Student: What surface does the binder cover on this target, an eCIS core domain-containing protein from Acetobacteraceae?

The target sequence is: MWRSLMLASLAWTLPARAQPAIAPGLLDYAGTALAHLIERTRGQAIADGVRPMPAGVYRALLGYFPPALLQRVRFAVGGTRRLSLPMLAFSYGDAKAITLGDVILFKNEQLAETNLKLWAHELTHVMQYQRWGIAGFAERYVRDSGGVEREAIDNAARFAAWLPRRGAGGAA

The starting minibinder, 70 residues long, is: NELTEEEEKELKSLLIVIVAFWAKKNKVDDAEEAIEKFEKIIKKFRKDPKSYDETIKALQKLFKELIKKK

This is the structural model for those sequences.
């Protein structure tokens, strides 16, 4: 009973009209749970200390991404509490980075300092968060992670193609 | 050695997400049995903190199998 309704348990115990319909599918619960994990992990990363984008990375991305976005984004390296979203992503997934709203966690320092295509990929997720909010991102991700990731892969490829042509009048 | 309330909530949220991806991949509409298996592991840890590493290893093994399954 309570386990199927962990994040929606209050909704189950309230009058039907006073709460959203209890989601019949596991994906609704997963969207809520993922949103909670993202919010909490973002807060933990900020509390542990986040850094502005490295100057070299900023200069390389300028002209492709809006400057306001580049100036707002923060990053950290690692962040592996034993029972956490980063541990799942880095230790059991093949993730090199994860994006939590406007905070990007990189698996290691070298990725954060040198991997421009990875930055472009994760910044696309920051823009997705700006469009959809954390709850909207989480809902879309559990239902169609392939589509969410496809957009970021494609934009990172476009950035990579753009970068050698920077300053040739084709920038943007 | 004992999980904090916040760590327990985060673990349960992680388990829901992992089970949801597994169920979606395997087209299982109701994954309550899988959720019950994870909750039994968590309850075992809360009853015997000395088995914490074993509990984490068991959860990690289930995570790996569910993520690997296509």
């Amino acid at each position: 009973m309570w386990r199927s309704l962990m994040l929606a348990s209050l909704a189950w115990t309230l009058p039907a009209r006073a709460q959203p319909a209890i989601a019949p599918g596991l994906l609704d619960y997963a969207g809520t749970a993922l949103a909670h994990l993202i919010e909490r992990t973002r807060g933990q990363a900020i509390a542990d200390g986040v850094r502005p984008m490295p100057a070299g990375v900023y200069r390389a991305l300028l002209g492709y991404f809006p400057p306001a976005l580049l100036q707002r984004v923060r990053f950290a390296v690692g962040g592996t509490r034993r029972l956490s979203l980063p541990m799942l992503a880095f230790s059991y997934g093949d993730a090199k980075a994860i994006t939590l709203g406007d905070v990007i966690l990189f698996k290691n320092e070298q990725l954060a300092e040198t991997n421009l295509k990875l930055w472009a990929h994760e910044l696309t997720h920051v823009m997705q968060y700006q469009r959809w909010g954390i709850a909207g991102f989480a809902e879309r991700y559990v239902r169609d992670s392939g589509g969410v990731e496809r957009e970021a892969i494609d934009n990172a490829a476009r950035f990579a193609a753009w970068l050698p042509r920077r300053g040739a009048g084709g920038a943007a | 050695n004992e999980l904090t309330e916040e760590e327990e909530k985060e673990l349960k949220s992680l388990l829901i997400v992992i089970v949801a991806f597994w169920a979606k991949k395997n087209k299982v509409d109701d994954a309550e049995e899988a959720i019950e298996k994870f909750e039994k592991i968590i309850k075992k840890f809360r009853k015997d903190p000395k088995s914490y590493d074993e509990t984490i290893k068991a959860l990690q093994k289930l995570f790996k199998e569910l993520i690997k399954k296509k």

Tutor: A mostly hydrophobic one. The binder's first helix lies along the target's Leu26, Ala33, Leu34 and Leu37, with Arg40 toward one end and Tyr141, Val142 and Arg143 toward the other. Its third helix meets target Leu83, Leu88 and Tyr92. All structures and changes in binding here are computed, not measured.

Student: Does the binder variant Ile16→Asn/Gln60→Val bind less or more avidly than the start, our incumbent?

Tutor: Less avidly, by prediction, and with no reliable pose. Binder Ile16 lies against target Tyr29, Ala30 and Ala33, a nonpolar patch that probably suits asparagine poorly. Valine also cannot make Gln60's hydrogen bond to target Tyr92, so the causes are entangled.

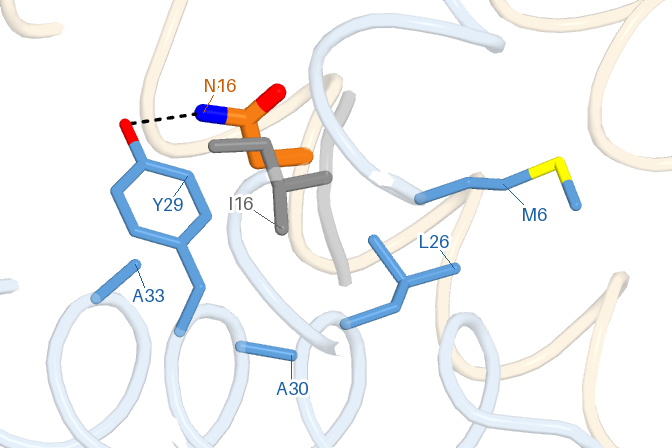
Ile16→Asn beside target Tyr29, Ala30 and Ala33, with the old side chain gray, the new one orange and target residues blue. Throughout, dashed lines are the polar contacts of just the one model drawn; some don't hold up in repeat predictions, and the text doesn't count them.

Student: Is Glu6→Gln/Phe21→Met/Lys24→Val/Asn26→Ala a better binder than the incumbent?

Tutor: No, it is predicted to be poorer, and its placement is uncertain. In the incumbent, Glu6 pairs with target Arg40, Phe21 rests on target Tyr141 and Val142, and Lys24 hydrogen-bonds to the backbone of target Val142 and Arg143. Losing the ring or the amine could matter. Binder Asn26 has no steady contact.

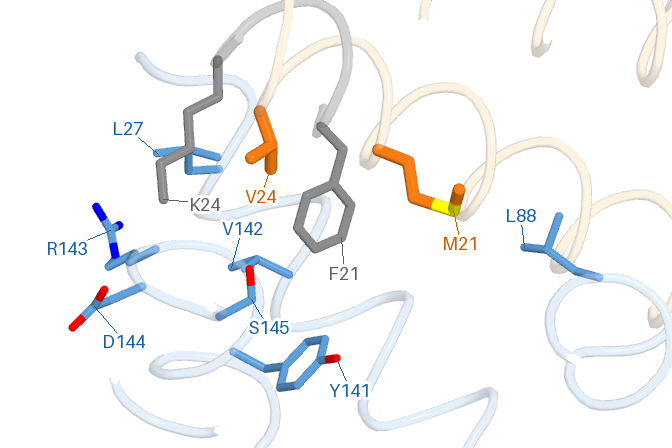
Phe21→Met/Lys24→Val, overlaid on the earlier pose, near target Tyr141, Val142 and Arg143.

Student: Is Lys12→Tyr/Gln60→Asp/Ile67→Phe tolerated without loss of affinity?

Tutor: Yes, predicted affinity is about unchanged, so the incumbent stays. The pose shifts, and the new Tyr12 reaches target Thr13, while position 67 still only grazes target Tyr92. Asp60 gives up the packing and hydrogen bond with Tyr92, suggesting that this bond is dispensable, or offset here.

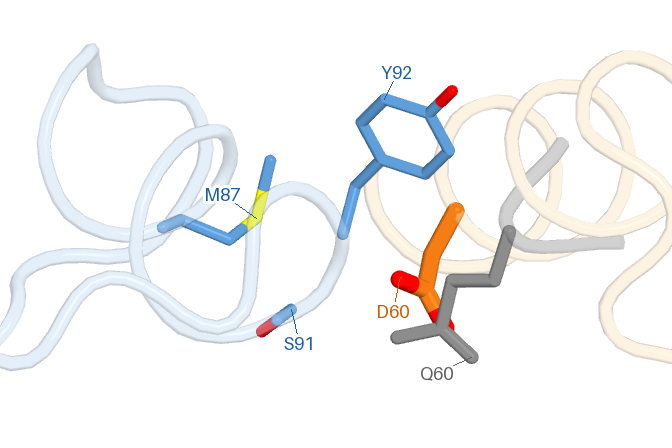
Gln60→Asp near target Met87, Ser91 and Tyr92.

Student: Tell me whether Glu10→Ser/Glu32→Gly/Asp53→Asn affects binding.

Tutor: It seems to: predicted binding weakens, and no clear pose emerges. Binder Glu10 forms a salt bridge with target Arg40, which short, neutral serine cannot replace. Binder Glu32 has no steady contact and Asp53 only brushes target Arg82, but glycine could also loosen the second helix.

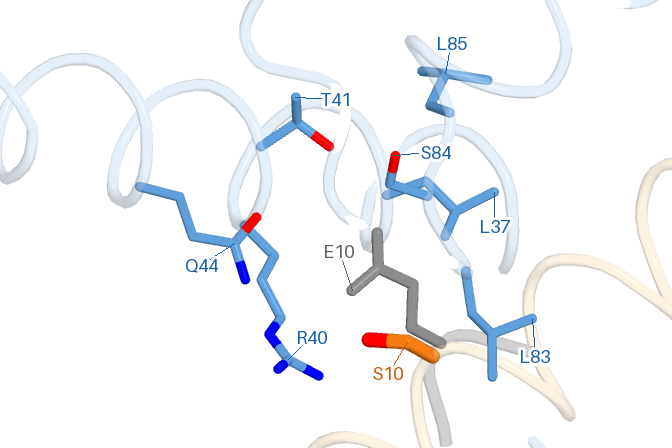
Glu10→Ser, overlaid on the earlier pose, near target Leu37, Arg40 and Leu83.

Student: Does Glu7→Gln/Phe21→Trp make the binder stick better?

Tutor: No, modelled binding is worse, without a dependable pose. Binder Glu7 has no steady partner, so suspicion falls on position 21. Tryptophan keeps an aromatic ring but may not fit against target Tyr141 and Val142 as phenylalanine does.

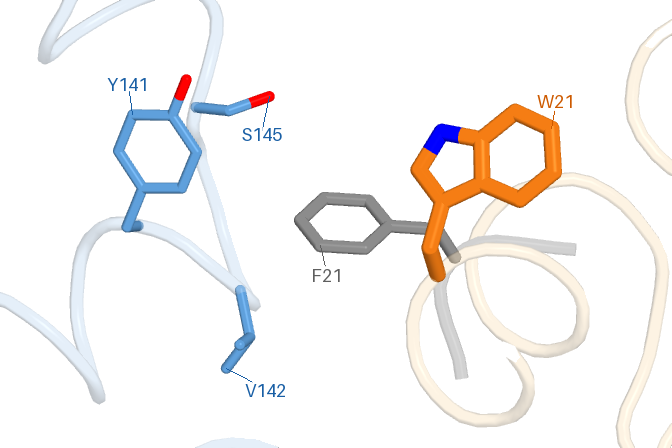
Phe21→Trp, overlaid on the earlier pose, beside target Tyr141 and Val142.

Student: Does Ser13→Leu/Ala31→Gln/Lys57→Glu/Gln60→Lys bind less or more avidly?

Tutor: More avidly, the prediction says, and all four substitutions enter the new incumbent. Leu13 keeps serine's contacts with target Ala33 and Leu37 and adds His36, plausibly covering that nonpolar face better. Lys60 rests on target Tyr92 without the hydrogen bond, while Gln31 and Glu57 have no steady partners. The pose also shifts, pairing binder Glu7 with target Arg82, so credit cannot be assigned to one change.

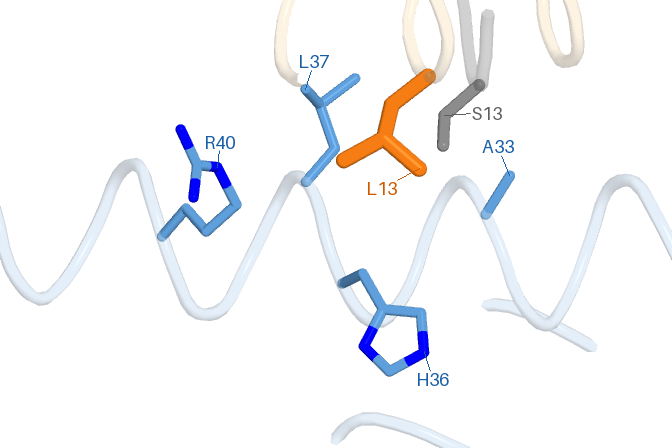
Ser13→Leu, with the old binder overlaid on the new pose, near target Ala33, His36 and Leu37.

Student: Is Ala23→Arg/Asp30→Pro/Ile56→Leu/Phe63→Val an improvement on that incumbent?

Tutor: No, it is predicted to be far poorer, with no settled pose. Binder Phe63 spans target Leu88, Tyr92 and Gly93, probably too much surface for valine. Leucine also reshapes position 56 against target Met87 and Tyr92, arginine adds bulk beside target Leu26, and proline constrains a binder loop.

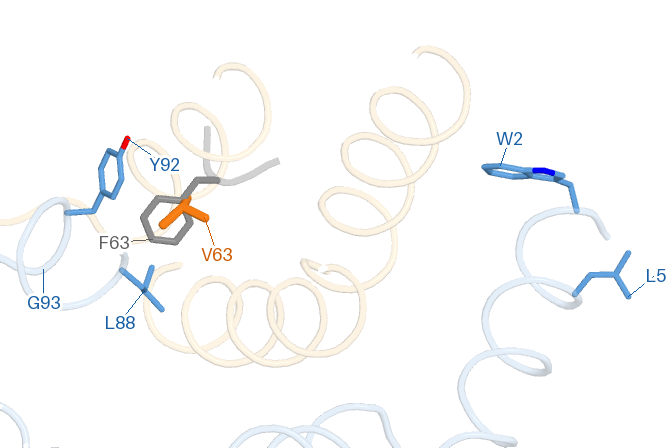
Phe63→Val near target Leu88, Tyr92 and Gly93.

Student: Can the binder take Lys24→Met/Asp29→Asn/Gln31→Tyr without losing affinity?

Tutor: No, much of the predicted affinity is lost, and the pose is unresolved. Methionine is nearly as long as lysine but lacks the amine that bonds to the backbone of target Arg143. That is the likeliest cause, since binder Asp29 and Gln31 have no steady contacts in the incumbent.

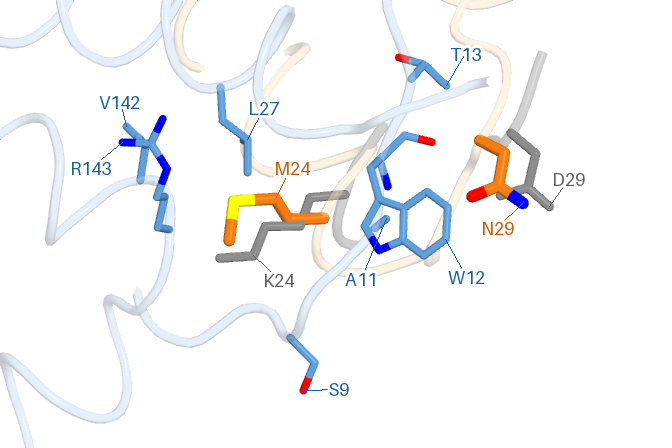
Lys24→Met/Asp29→Asn, overlaid on the earlier pose, near target Trp12, Leu27, Val142 and Arg143.

Student: Does Lys24→Tyr/Lys25→Ser/Asp29→Phe/Lys60→Trp affect binding?

Tutor: It appears to: computed binding weakens sharply, with no trustworthy placement. Binder Lys25 and Asp29 have no steady partners, but Lys24's amine is again removed, and tryptophan may crowd target Tyr92. Valine, methionine and tyrosine at 24 all accompany losses, though always alongside other substitutions.

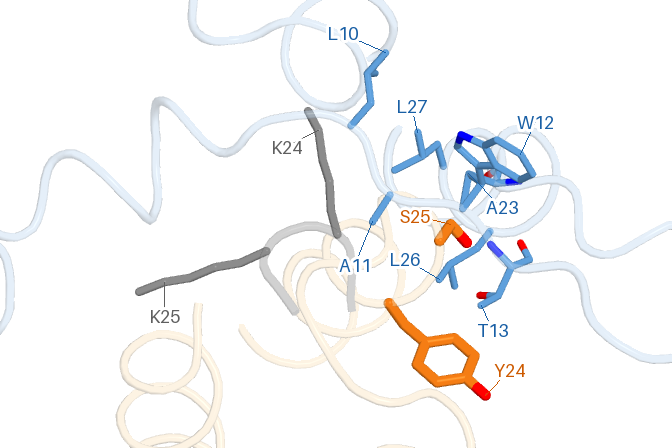
Lys24→Tyr/Lys25→Ser, overlaid on the earlier pose, near target Trp12, Leu26 and Leu27.

Student: Does Leu3→Tyr/Glu7→Phe/Asp30→Lys/Ile35→Val help the binder stick?

Tutor: No, predicted binding is much worse, and the pose is uncertain. Phenylalanine cannot keep Glu7's salt bridge with target Arg82. However, binder Leu3 only skims target Leu83, and Asp30 and Ile35 have no steady target contact, so the contacts explain so large a drop only in part.

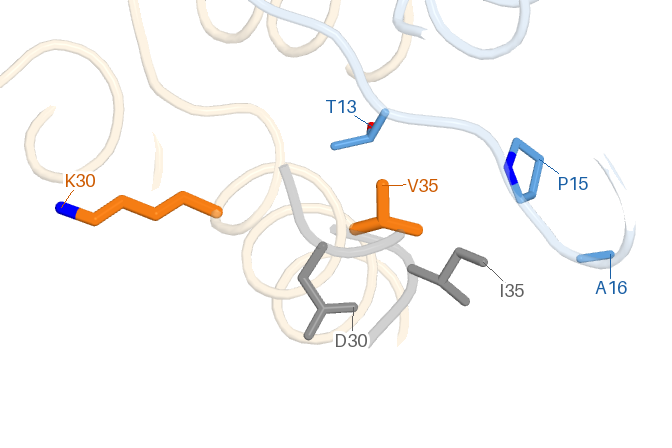
Ile35→Val/Asp30→Lys, overlaid on the earlier pose, near target Thr13, Pro15 and Ala16.

Student: Is binding less or more avid with Lys9→Glu/Ile16→Leu/Ala20→Gly?

Tutor: Far more avid in the model, making this the incumbent. Position 9 trades a like charge beside target Arg40 for a salt bridge. Leu16 keeps isoleucine's contacts with target Tyr29 and Ala33. Gly20 gives up alanine's packing on target Leu26 and may let the helix settle differently.

The pose does shift. Binder Ala34 now meets Leu26, Tyr52 hydrogen-bonds to the backbone of target Leu83, and Asp53 replaces Glu7 as the partner of target Arg82. The gain belongs to the three substitutions together.

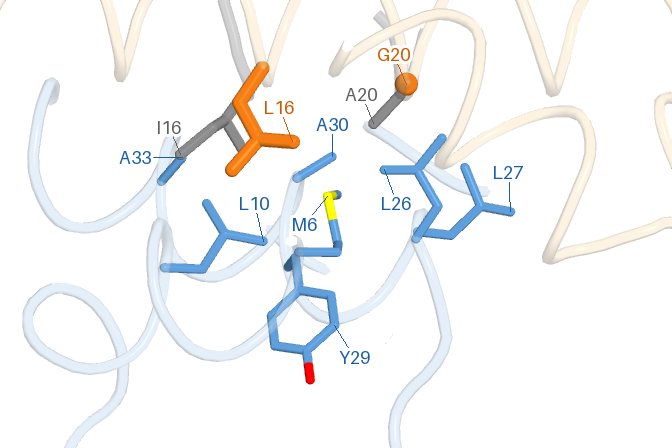
Ile16→Leu/Ala20→Gly, with the old binder overlaid on the new pose, near target Leu26, Tyr29, Ala30 and Ala33.

Student: Is Glu6→Leu/Glu9→Leu/Ala23→Leu/Ile56→Phe the better binder?

Tutor: No, it is expected to be much poorer, and no convincing pose appears. Leucine removes the new bridge from Glu9 to target Arg40, and phenylalanine may be too bulky where Ile56 fits against target Arg82 and Leu83. Binder Glu6 and Ala23 make only glancing contacts.

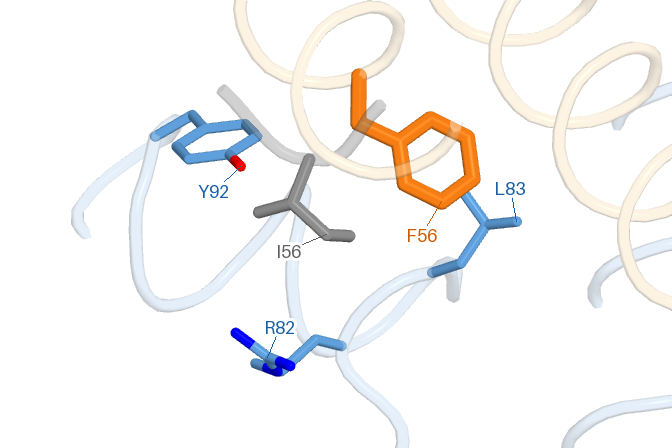
Ile56→Phe, overlaid on the earlier pose, near target Arg82, Leu83 and Tyr92.

Student: Is Glu9→Asn/Val17→Leu/Phe21→Ile/Leu59→Phe tolerated?

Tutor: No, predicted affinity falls steeply. Asn9 loses the salt bridge to target Arg40, and Ile21 loses hold of target Tyr141 and Val142. Leu17 keeps target Leu34 but exchanges Ala33 for Leu37, and Phe59 gains target Leu88. That new packing apparently does not make up for the losses.

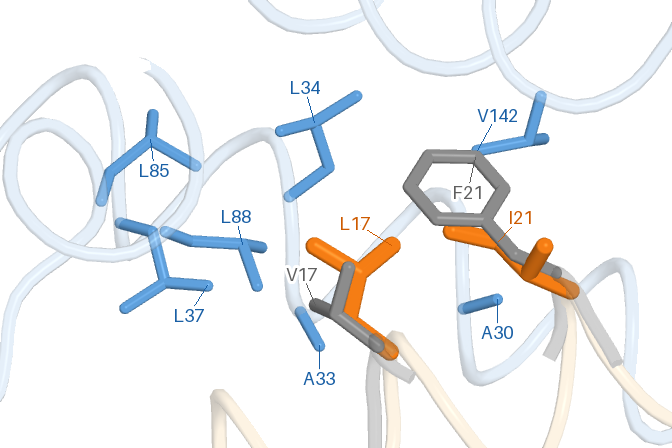
Val17→Leu/Phe21→Ile near target Ala33, Leu34, Leu37 and Val142.

Student: Tell me whether Leu3→Met/Phe63→Pro changes binding.

Tutor: It seems to: modelled binding weakens greatly. Met3 grazes target Leu83 just as leucine does, which points to position 63. Proline loses the contacts with target Leu88, Tyr92 and Gly93 and probably distorts the third helix. The pose moves, and binder Lys68 loses its salt bridge to target Asp94.

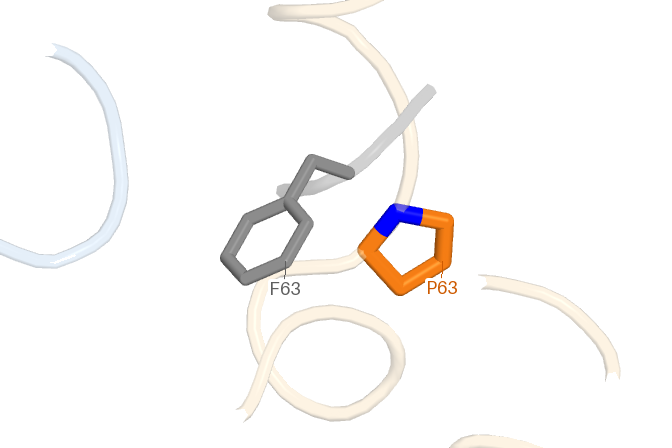
Phe63→Pro, with the old binder overlaid on the new pose and no target residue near enough to draw.

Student: Does Lys12→Tyr/Ile42→Tyr make the binder stick better?

Tutor: Yes, predicted binding improves, and both enter the incumbent. Lys12 only brushes target Trp12, and Ile42 has no steady contact. Now both tyrosines lie against target Arg3, and Tyr12 also meets target Met6. Aromatic rings suit arginine's flat, charged end and methionine's nonpolar chain. Tyr12 brought no net gain in the earlier variant, so its value may depend on the pose or on Tyr42.

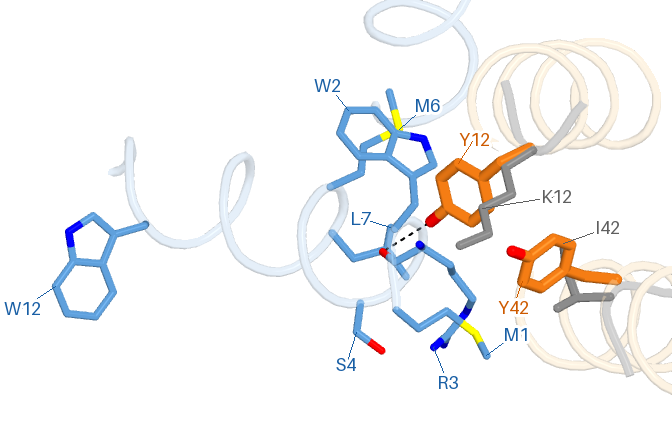
Lys12→Tyr/Ile42→Tyr near target Trp2, Arg3 and Met6.

Student: Does Glu10→Met/Leu13→Phe/Glu39→Arg bind less or more avidly?

Tutor: Much less avidly, by prediction. Met10 still packs against target Leu37 and Leu83 but cannot form a salt bridge with Arg40. Arg39 loses glutamate's bridge to target Arg3 and touches Pro15 instead. Phe13 trades target Met6 for His36. The two lost charge pairs are a plausible cause, though the ring may contribute.

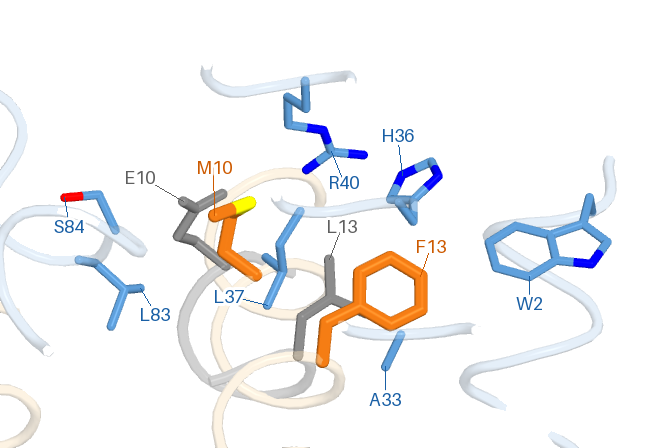
Leu13→Phe/Glu10→Met near target Trp2, His36, Leu37, Arg40 and Leu83.

Student: Is Glu6→Gln/Lys44→Glu a better binder than the incumbent?

Tutor: No, they are predicted to be on par, and the incumbent stays. Binder Glu6 by now hardly reaches target Arg40, and neither Gln6 nor either residue at 44 has a steady contact. With Glu9 and Glu10 serving Arg40, the acid at 6 seems unnecessary.

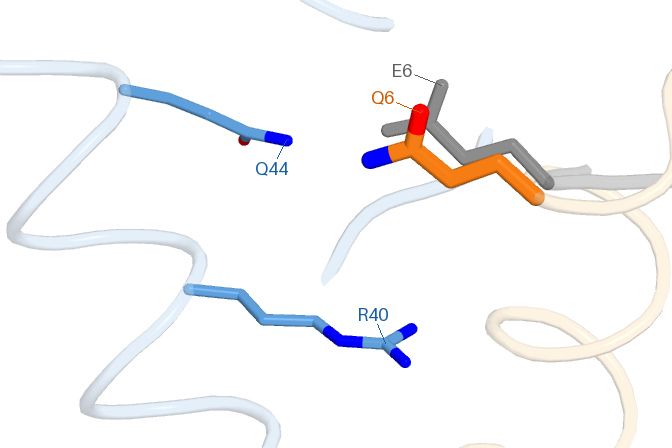
Glu6→Gln near target Arg40 and Gln44.

Student: Which design comes out best overall?

Tutor: The incumbent carrying Lys9→Glu/Lys12→Tyr/Ser13→Leu/Ile16→Leu/Ala20→Gly/Ala31→Gln/Ile42→Tyr/Lys57→Glu/Gln60→Lys. It is predicted to bind far better than the start, with a confidently modelled interface.

Its sequence is: NELTEEEEEELYLLLLVIVGFWAKKNKVDDQEEAIEKFEKIYKKFRKDPKSYDETIEALKKLFKELIKKK

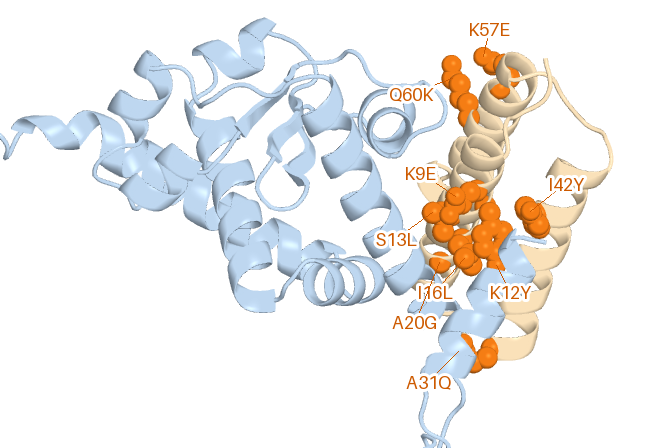
The whole final complex, with the target pale blue, the binder pale orange and side chains that differ from the start as orange spheres.

Student: What does this target want from a binder?

Tutor: The predictions favor a nonpolar first-helix face, with binder Leu13, Leu14, Leu16 and Val17 covering target Ala33, Leu34 and Leu37, and a small residue at 20. They favor Phe21 against target Tyr141 and Val142, with Lys24 bonding to the backbone of Arg143. On the third helix, Tyr52 and Ile56 meet target Arg82 and Leu83, while Phe63 covers Leu88 and Tyr92.

Around that core, they favor acids facing the target's arginines: binder Glu9 and Glu10 for Arg40, Asp53 for Arg82, and Glu39 for Arg3, which also takes the tyrosines at 12 and 42. Binder positions 6 and 44 look more forgiving.

They disfavor removing those charge pairs, replacing Phe21, Lys24 or Phe63, making position 16 polar, and putting proline in the third helix. Because every variant changes several residues, each of these preferences remains an inference.